Researcher: A tyrosine on a helix, touched by both antibody chains, marks this site on the putative catalytic core domain of a bacterial MazG NTP pyrophosphohydrolase.

The target is: MDLVQLQKIVYQNKIEKGFNVTDIYQEFCLIQGELSEACEAYRKKKDDLGEELADVAIYLIGLSEILGINLEEEIMKKIEKNEKRIYENRDGVLVKVKE

The starting Fv is: VH: QVQLVQSGAEVKKPGASVKVSCKAFGYIFTDHRIHWVRQAPGQGLEWVGWIFPYIGVTNYAQKFQGRVTMTRDTSISTAYMELSRLRSDDTAVYYCARNNMQINALDIWGQGTMVTVSS VL: DIQMTQSPSSVSASVGDRVTIACRASESVLSMLNWYQQRPGKAPQLLIYAASKLHSGVPSRFSGSGSGTDFTLTINSLQPEDFATYYCQQSFSNSSTFGGGTKLEIK

How should I read the variants?

Modeller: Every structure and binding effect here is a prediction, and none is an experimental result. Binder residues carry HC or LC for heavy or light chain, while unlabelled ones, like that tyrosine, Tyr11, are the target's. Numbering is sequential along each chain. Each variant is built on and compared with the reference, the best design so far.

Researcher: What happens with HC R33V and HC I55E?

Modeller: HC Arg33 hydrogen-bonds to the Glu65 backbone, and HC Ile55 rests against Leu67. The modelled interface deteriorates sharply, and no reliable pose emerges. Valine cannot supply that bond and glutamate puts charge beside a leucine, so either could be responsible.

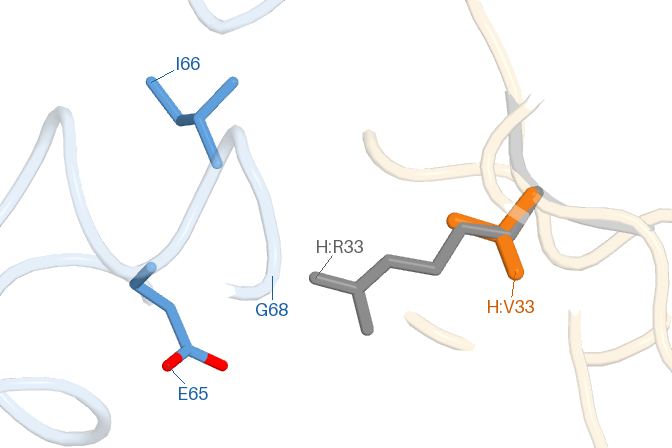
HC R33V overlaid on the reference pose near Glu65, Ile66 and Gly68, with the old side chain gray, the new orange and target residues blue. Only one of the repeated predictions is pictured each time, with dashes for its possible hydrogen bonds; only those that persist from model to model count as bonds in the text.

Researcher: And HC D31Q, HC M101Y and LC F92Q?

Modeller: HC Asp31 touches Thr22. HC Met101 lies against Tyr11 and Ile66, and LC Phe92 against Lys8, their backbones hydrogen-bonding to Tyr11 and Lys8 respectively. Again there is a large deterioration. With no dependable pose, the three effects cannot be separated.

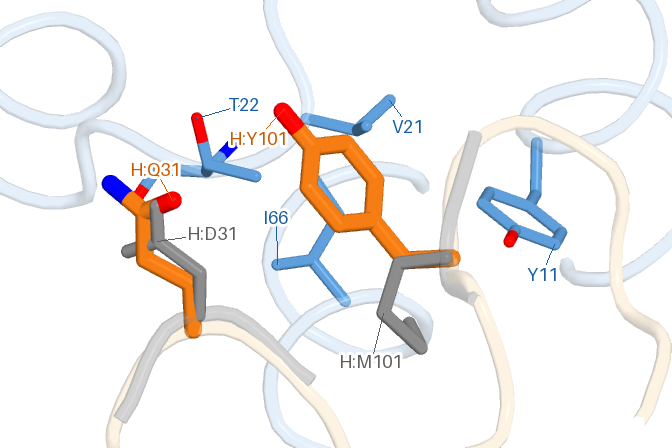
HC M101Y and HC D31Q overlaid on the reference pose near Tyr11, Thr22 and Ile66.

Researcher: What about HC M101Y alone?

Modeller: Replacing just the methionine against Tyr11 and Ile66 makes the modelled interface deteriorate severely. The binder's placement is uncertain, but a rigid ring may not fit where a flexible nonpolar chain does.

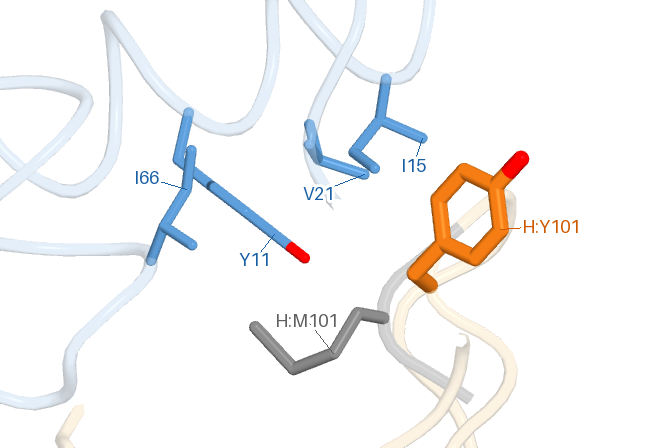
HC M101Y beside Tyr11, Ile15, Val21 and Ile66.

Researcher: How do HC Q102I and LC L30S fare?

Modeller: HC Gln102 grazes Ile15, Phe19, Val21 and Thr22, while LC Leu30 brushes Lys8 and Ile9. The modelled interface holds level, so the reference stays. LC Ser30 hydrogen-bonds to Gln12, which LC Met32 now touches too, without apparent net benefit.

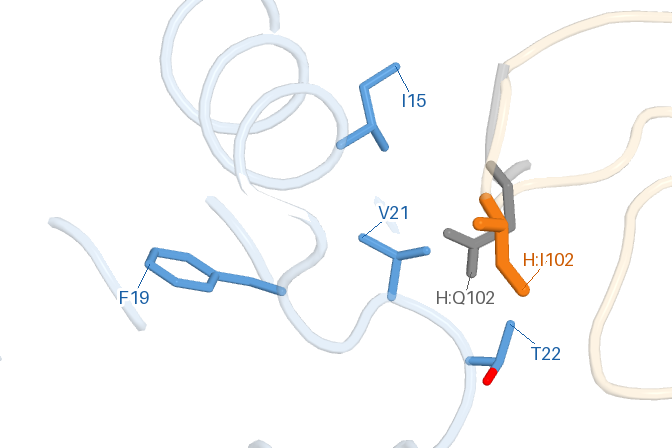
HC Q102I among Ile15, Phe19, Val21 and Thr22.

Researcher: Take HC F52W, HC I55L and HC N104L together.

Modeller: HC Phe52 and HC Ile55 both meet Leu67, and HC Asn104 leans on Tyr11. The modelled interface deteriorates, leaving no trustworthy pose. Crowding around Leu67 is possible, but no change is isolated.

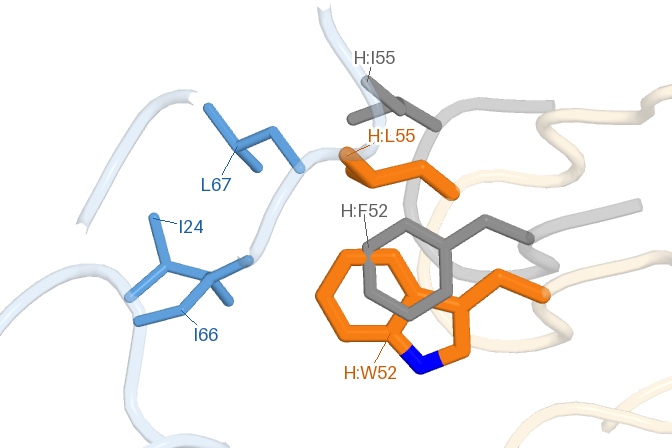
HC F52W and HC I55L near Ile24, Ile66 and Leu67.

Researcher: What does HC Q102E do?

Modeller: It replaces the glutamine skimming Ile15, Phe19, Val21 and Thr22. The modelled interface improves, and this becomes the reference. The glutamate makes only glancing contact, while LC Met32 gains Gln12. That gain also accompanies the neutral isoleucine variant, so the contacts do not explain the result.

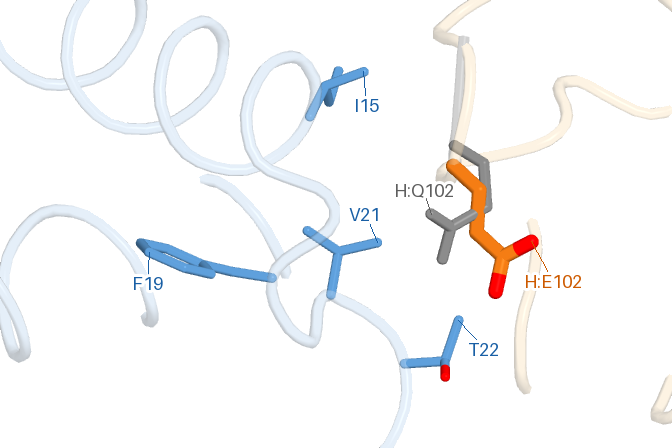
HC Q102E among Ile15, Phe19, Val21 and Thr22.

Researcher: And HC D31G, HC M101G and LC L30H?

Modeller: HC Asp31 meets Thr22, HC Met101 meets Tyr11, and LC Leu30 just reaches Ile9 and Gln12. The deterioration is steep, with no settled pose. The glycines remove side-chain packing and may loosen their loops, though the histidine could also contribute.

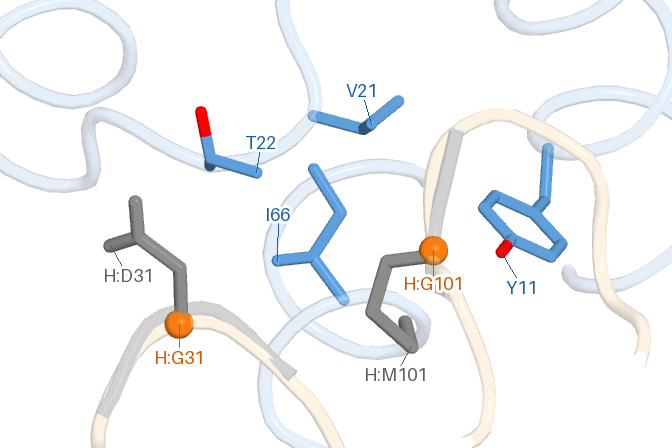
HC M101G and HC D31G overlaid on the reference pose near Tyr11, Thr22 and Ile66.

Researcher: How does HC R33Y compare?

Modeller: With the arginine that bonds to the Glu65 backbone replaced, the modelled interface deteriorates. The tyrosine hydrogen-bonds to the backbones of Glu65, Ile66 and Gly68 and rests on Gly68, but HC Ile55 loses Leu67 and LC Met32 loses Lys8. The lost packing, or the lost charge, may outweigh the added bonds.

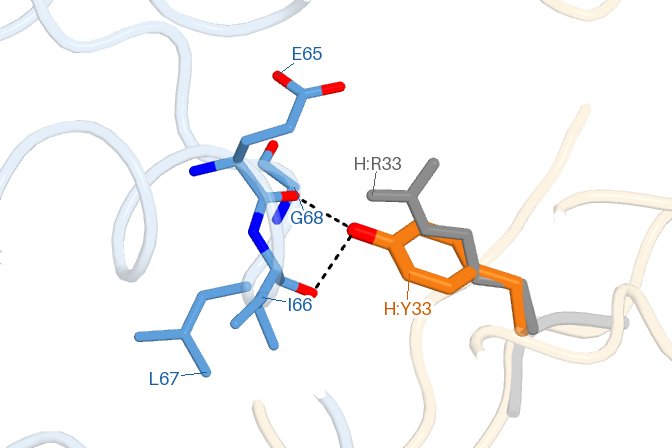
HC R33Y beside Glu65, Ile66, Leu67 and Gly68.

Researcher: What about LC S93F?

Modeller: LC Ser93 hardly reaches Lys8. The modelled interface deteriorates greatly, and the binder has no convincing placement. Perhaps this part of the loop lacks room for a phenyl ring.

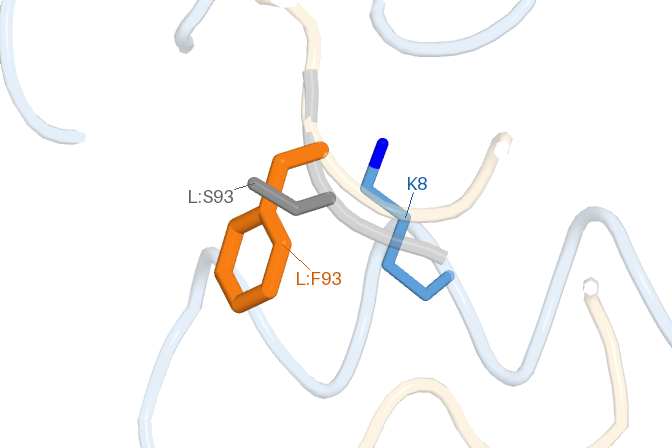
LC S93F near Lys8.

Researcher: Suppose we pair HC F52V with HC V57N.

Modeller: HC Phe52 sits against Leu67, and HC Val57 grazes Leu67 and Gly68. Here the modelled interface improves, and both changes carry forward. HC Val52 keeps the Leu67 contact, HC Asn57 hydrogen-bonds to the Leu67 and Gly68 backbones, and LC Met32 trades Lys8 for Tyr11. An amide plausibly suits the exposed backbone where the helix ends, although the credit belongs to the pair.

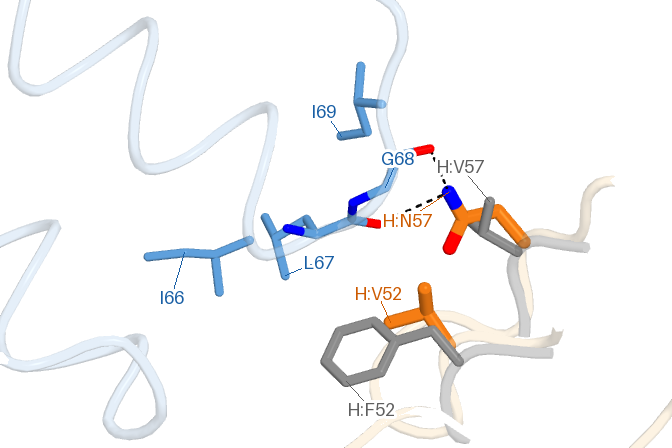
HC V57N and HC F52V near Leu67, Gly68 and Ile69.

Researcher: What follows from HC D31N, HC Y54I and LC S93T?

Modeller: The old residues respectively touch Thr22, lie against Ile24 and brush Lys8. The modelled interface improves, so all three enter the reference. HC Asn31 and LC Thr93 keep similar contacts, while HC Ile54 only skims Ile24 and Leu67. LC Leu30 loses Gln12, LC Met32 loses Tyr11, and LC Phe92 loses its backbone bond to Lys8. These contacts leave the gain unexplained.

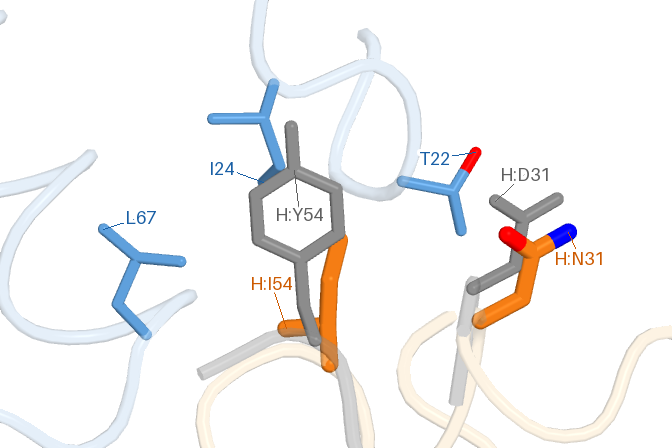
HC Y54I and HC D31N near Thr22, Ile24 and Leu67.

Researcher: And HC W50Q, HC I54M and HC M101I?

Modeller: HC Trp50 covers Gly68, HC Ile54 skims Ile24 and Leu67, and HC Met101 spans Tyr11 and Ile66. This modelled interface deteriorates. HC Gln50 finds no lasting contact, HC Met54 stays marginal, and HC Ile101 keeps Tyr11 but swaps Ile66 for Val21. HC Val52 and HC Asn57 both lose Leu67. A looser fit around that helix end is a likely cause.

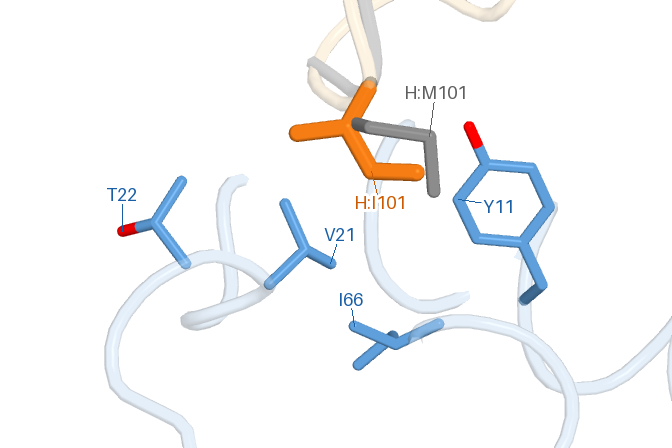
HC M101I beside Tyr11, Val21 and Ile66.

Researcher: What if HC N31D restores the aspartate?

Modeller: HC Asn31 rests on Thr22. The modelled interface is essentially unchanged, and the reference keeps asparagine. Aspartate makes the same contact, suggesting that charge matters little here.

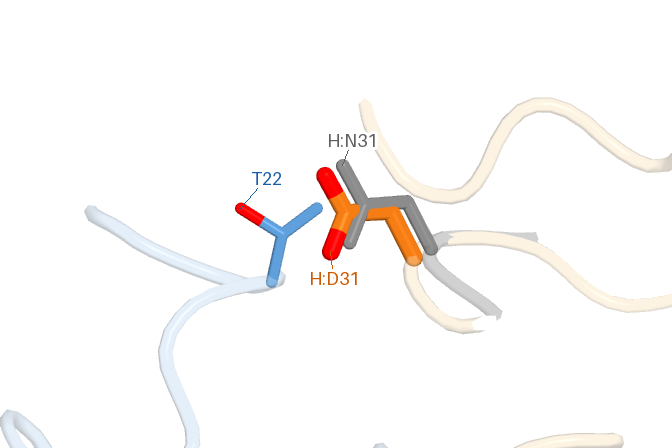
HC N31D beside Thr22.

Researcher: How about HC N31S with HC M101D?

Modeller: The asparagine touches Thr22, and the methionine Tyr11 and Ile66. The modelled interface deteriorates heavily. HC Ser31 still meets Thr22, whereas HC Asp101 keeps the backbone bond to Tyr11 but loses the packing against both partners. That points to a short, charged side chain being ill suited to this nonpolar patch.

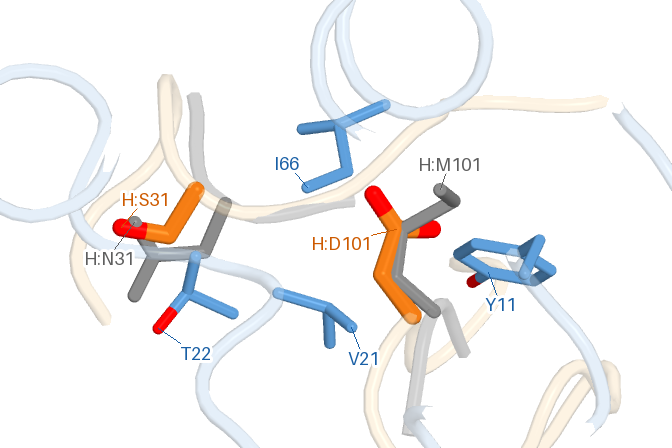
HC M101D and HC N31S near Tyr11, Thr22 and Ile66.

Researcher: And going back to serine with LC T93S?

Modeller: LC Thr93 lightly brushes Lys8. There is little difference in the modelled interface, so threonine stays. Serine brushes Lys8 too. With both reversions neutral, HC Y54I is the likeliest source of that trio's gain, though it is never tried alone.

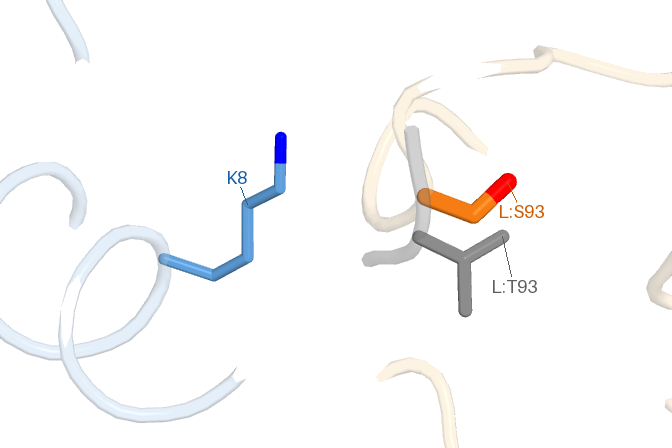
LC T93S near Lys8.

Researcher: What does HC N31Q give?

Modeller: Lengthening the amide that touches Thr22 leaves the modelled interface about level, and the reference stands. Glutamine keeps Thr22, and LC Met32 regains Tyr11. The position seems to accept several polar side chains.

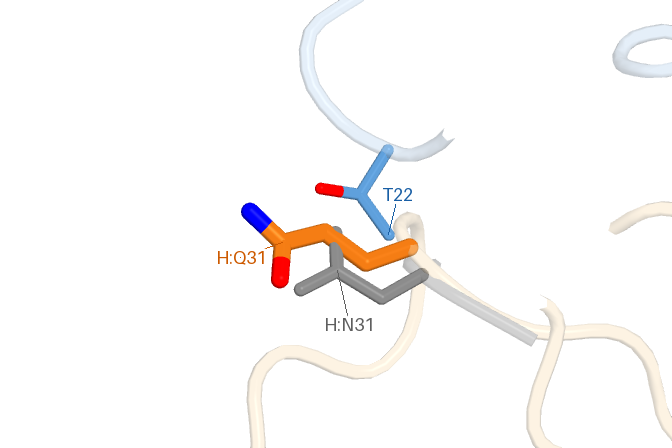
HC N31Q beside Thr22.

Researcher: And LC S91T?

Modeller: LC Ser91 has no consistent contact with the target. The modelled interface improves, and threonine joins the reference. It only grazes Lys8, which explains little, though its extra methyl might steady the loop.

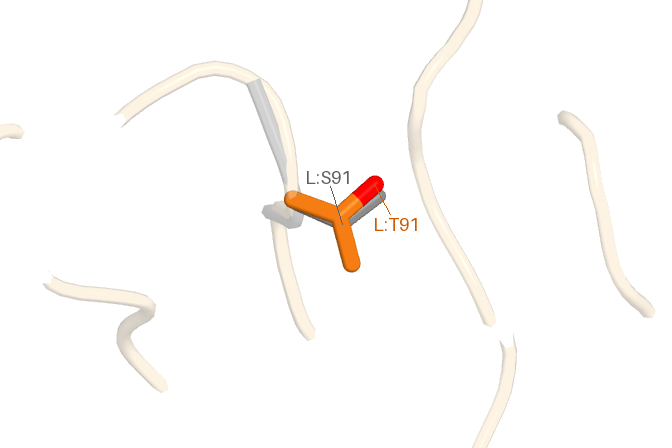
LC S91T, with no target residue near enough to draw.

Researcher: What about HC I55F, HC M101Y and HC E102D?

Modeller: HC Ile55 lies against Leu67 and Ile69, and HC Met101 against Tyr11 and Ile66, while HC Glu102 skims Tyr11, Ile15, Val21 and Thr22. The modelled interface deteriorates drastically, without a reliable pose. The tyrosine may be enough to cause this, given its earlier effect alone.

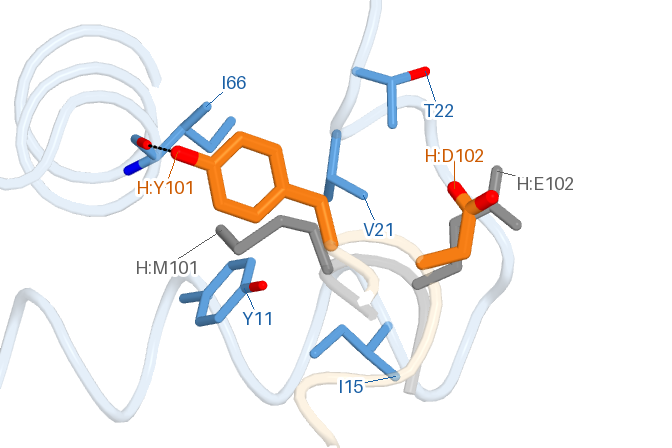
HC M101Y and HC E102D near Tyr11, Ile15, Val21 and Ile66.

Researcher: Which design ranks highest overall?

Modeller: The one carrying HC D31N, F52V, Y54I, V57N and Q102E with LC S91T and S93T. Its modelled interface is confidently predicted and greatly improved over the start.

Its sequence is: VH: QVQLVQSGAEVKKPGASVKVSCKAFGYIFTNHRIHWVRQAPGQGLEWVGWIVPIIGNTNYAQKFQGRVTMTRDTSISTAYMELSRLRSDDTAVYYCARNNMEINALDIWGQGTMVTVSS VL: DIQMTQSPSSVSASVGDRVTIACRASESVLSMLNWYQQRPGKAPQLLIYAASKLHSGVPSRFSGSGSGTDFTLTINSLQPEDFATYYCQQTFTNSSTFGGGTKLEIK

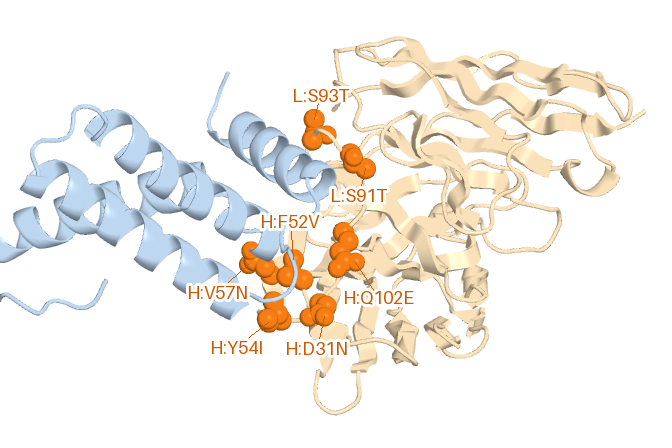
The whole final complex, with the target pale blue, the binder pale orange and side chains that differ from the start as orange spheres.

Researcher: So what does this target want from a binder?

Modeller: The predictions favor flexible, nonpolar HC Met101 against Tyr11 and Ile66, with HC Asn104 also on Tyr11. Around the helix end, they favor HC Arg33 forming a backbone bond and salt bridge with Glu65, aromatic HC Trp50 over Gly68, and the HC Asn57 amide bonding to that glycine's backbone. Aliphatic HC Val52, HC Ile54 and HC Ile55 cover Leu67, Ile24 and Ile69.

Along the target's first helix, nonpolar LC Leu30, LC Met32 and LC Phe92 cover Gln5, Lys8, Ile9 and Gln12, while LC Asn94 hydrogen-bonds to Lys8. HC Glu102 and LC Thr91 are preferred despite scant contact, and HC position 31 accepts aspartate, asparagine or glutamine.

The predictions disfavor tyrosine at HC 33 or 101 and phenylalanine at LC 93. On the less direct evidence of combined changes, they also argue against shortening or charging HC Met101 and giving up packing around Leu67 and Gly68.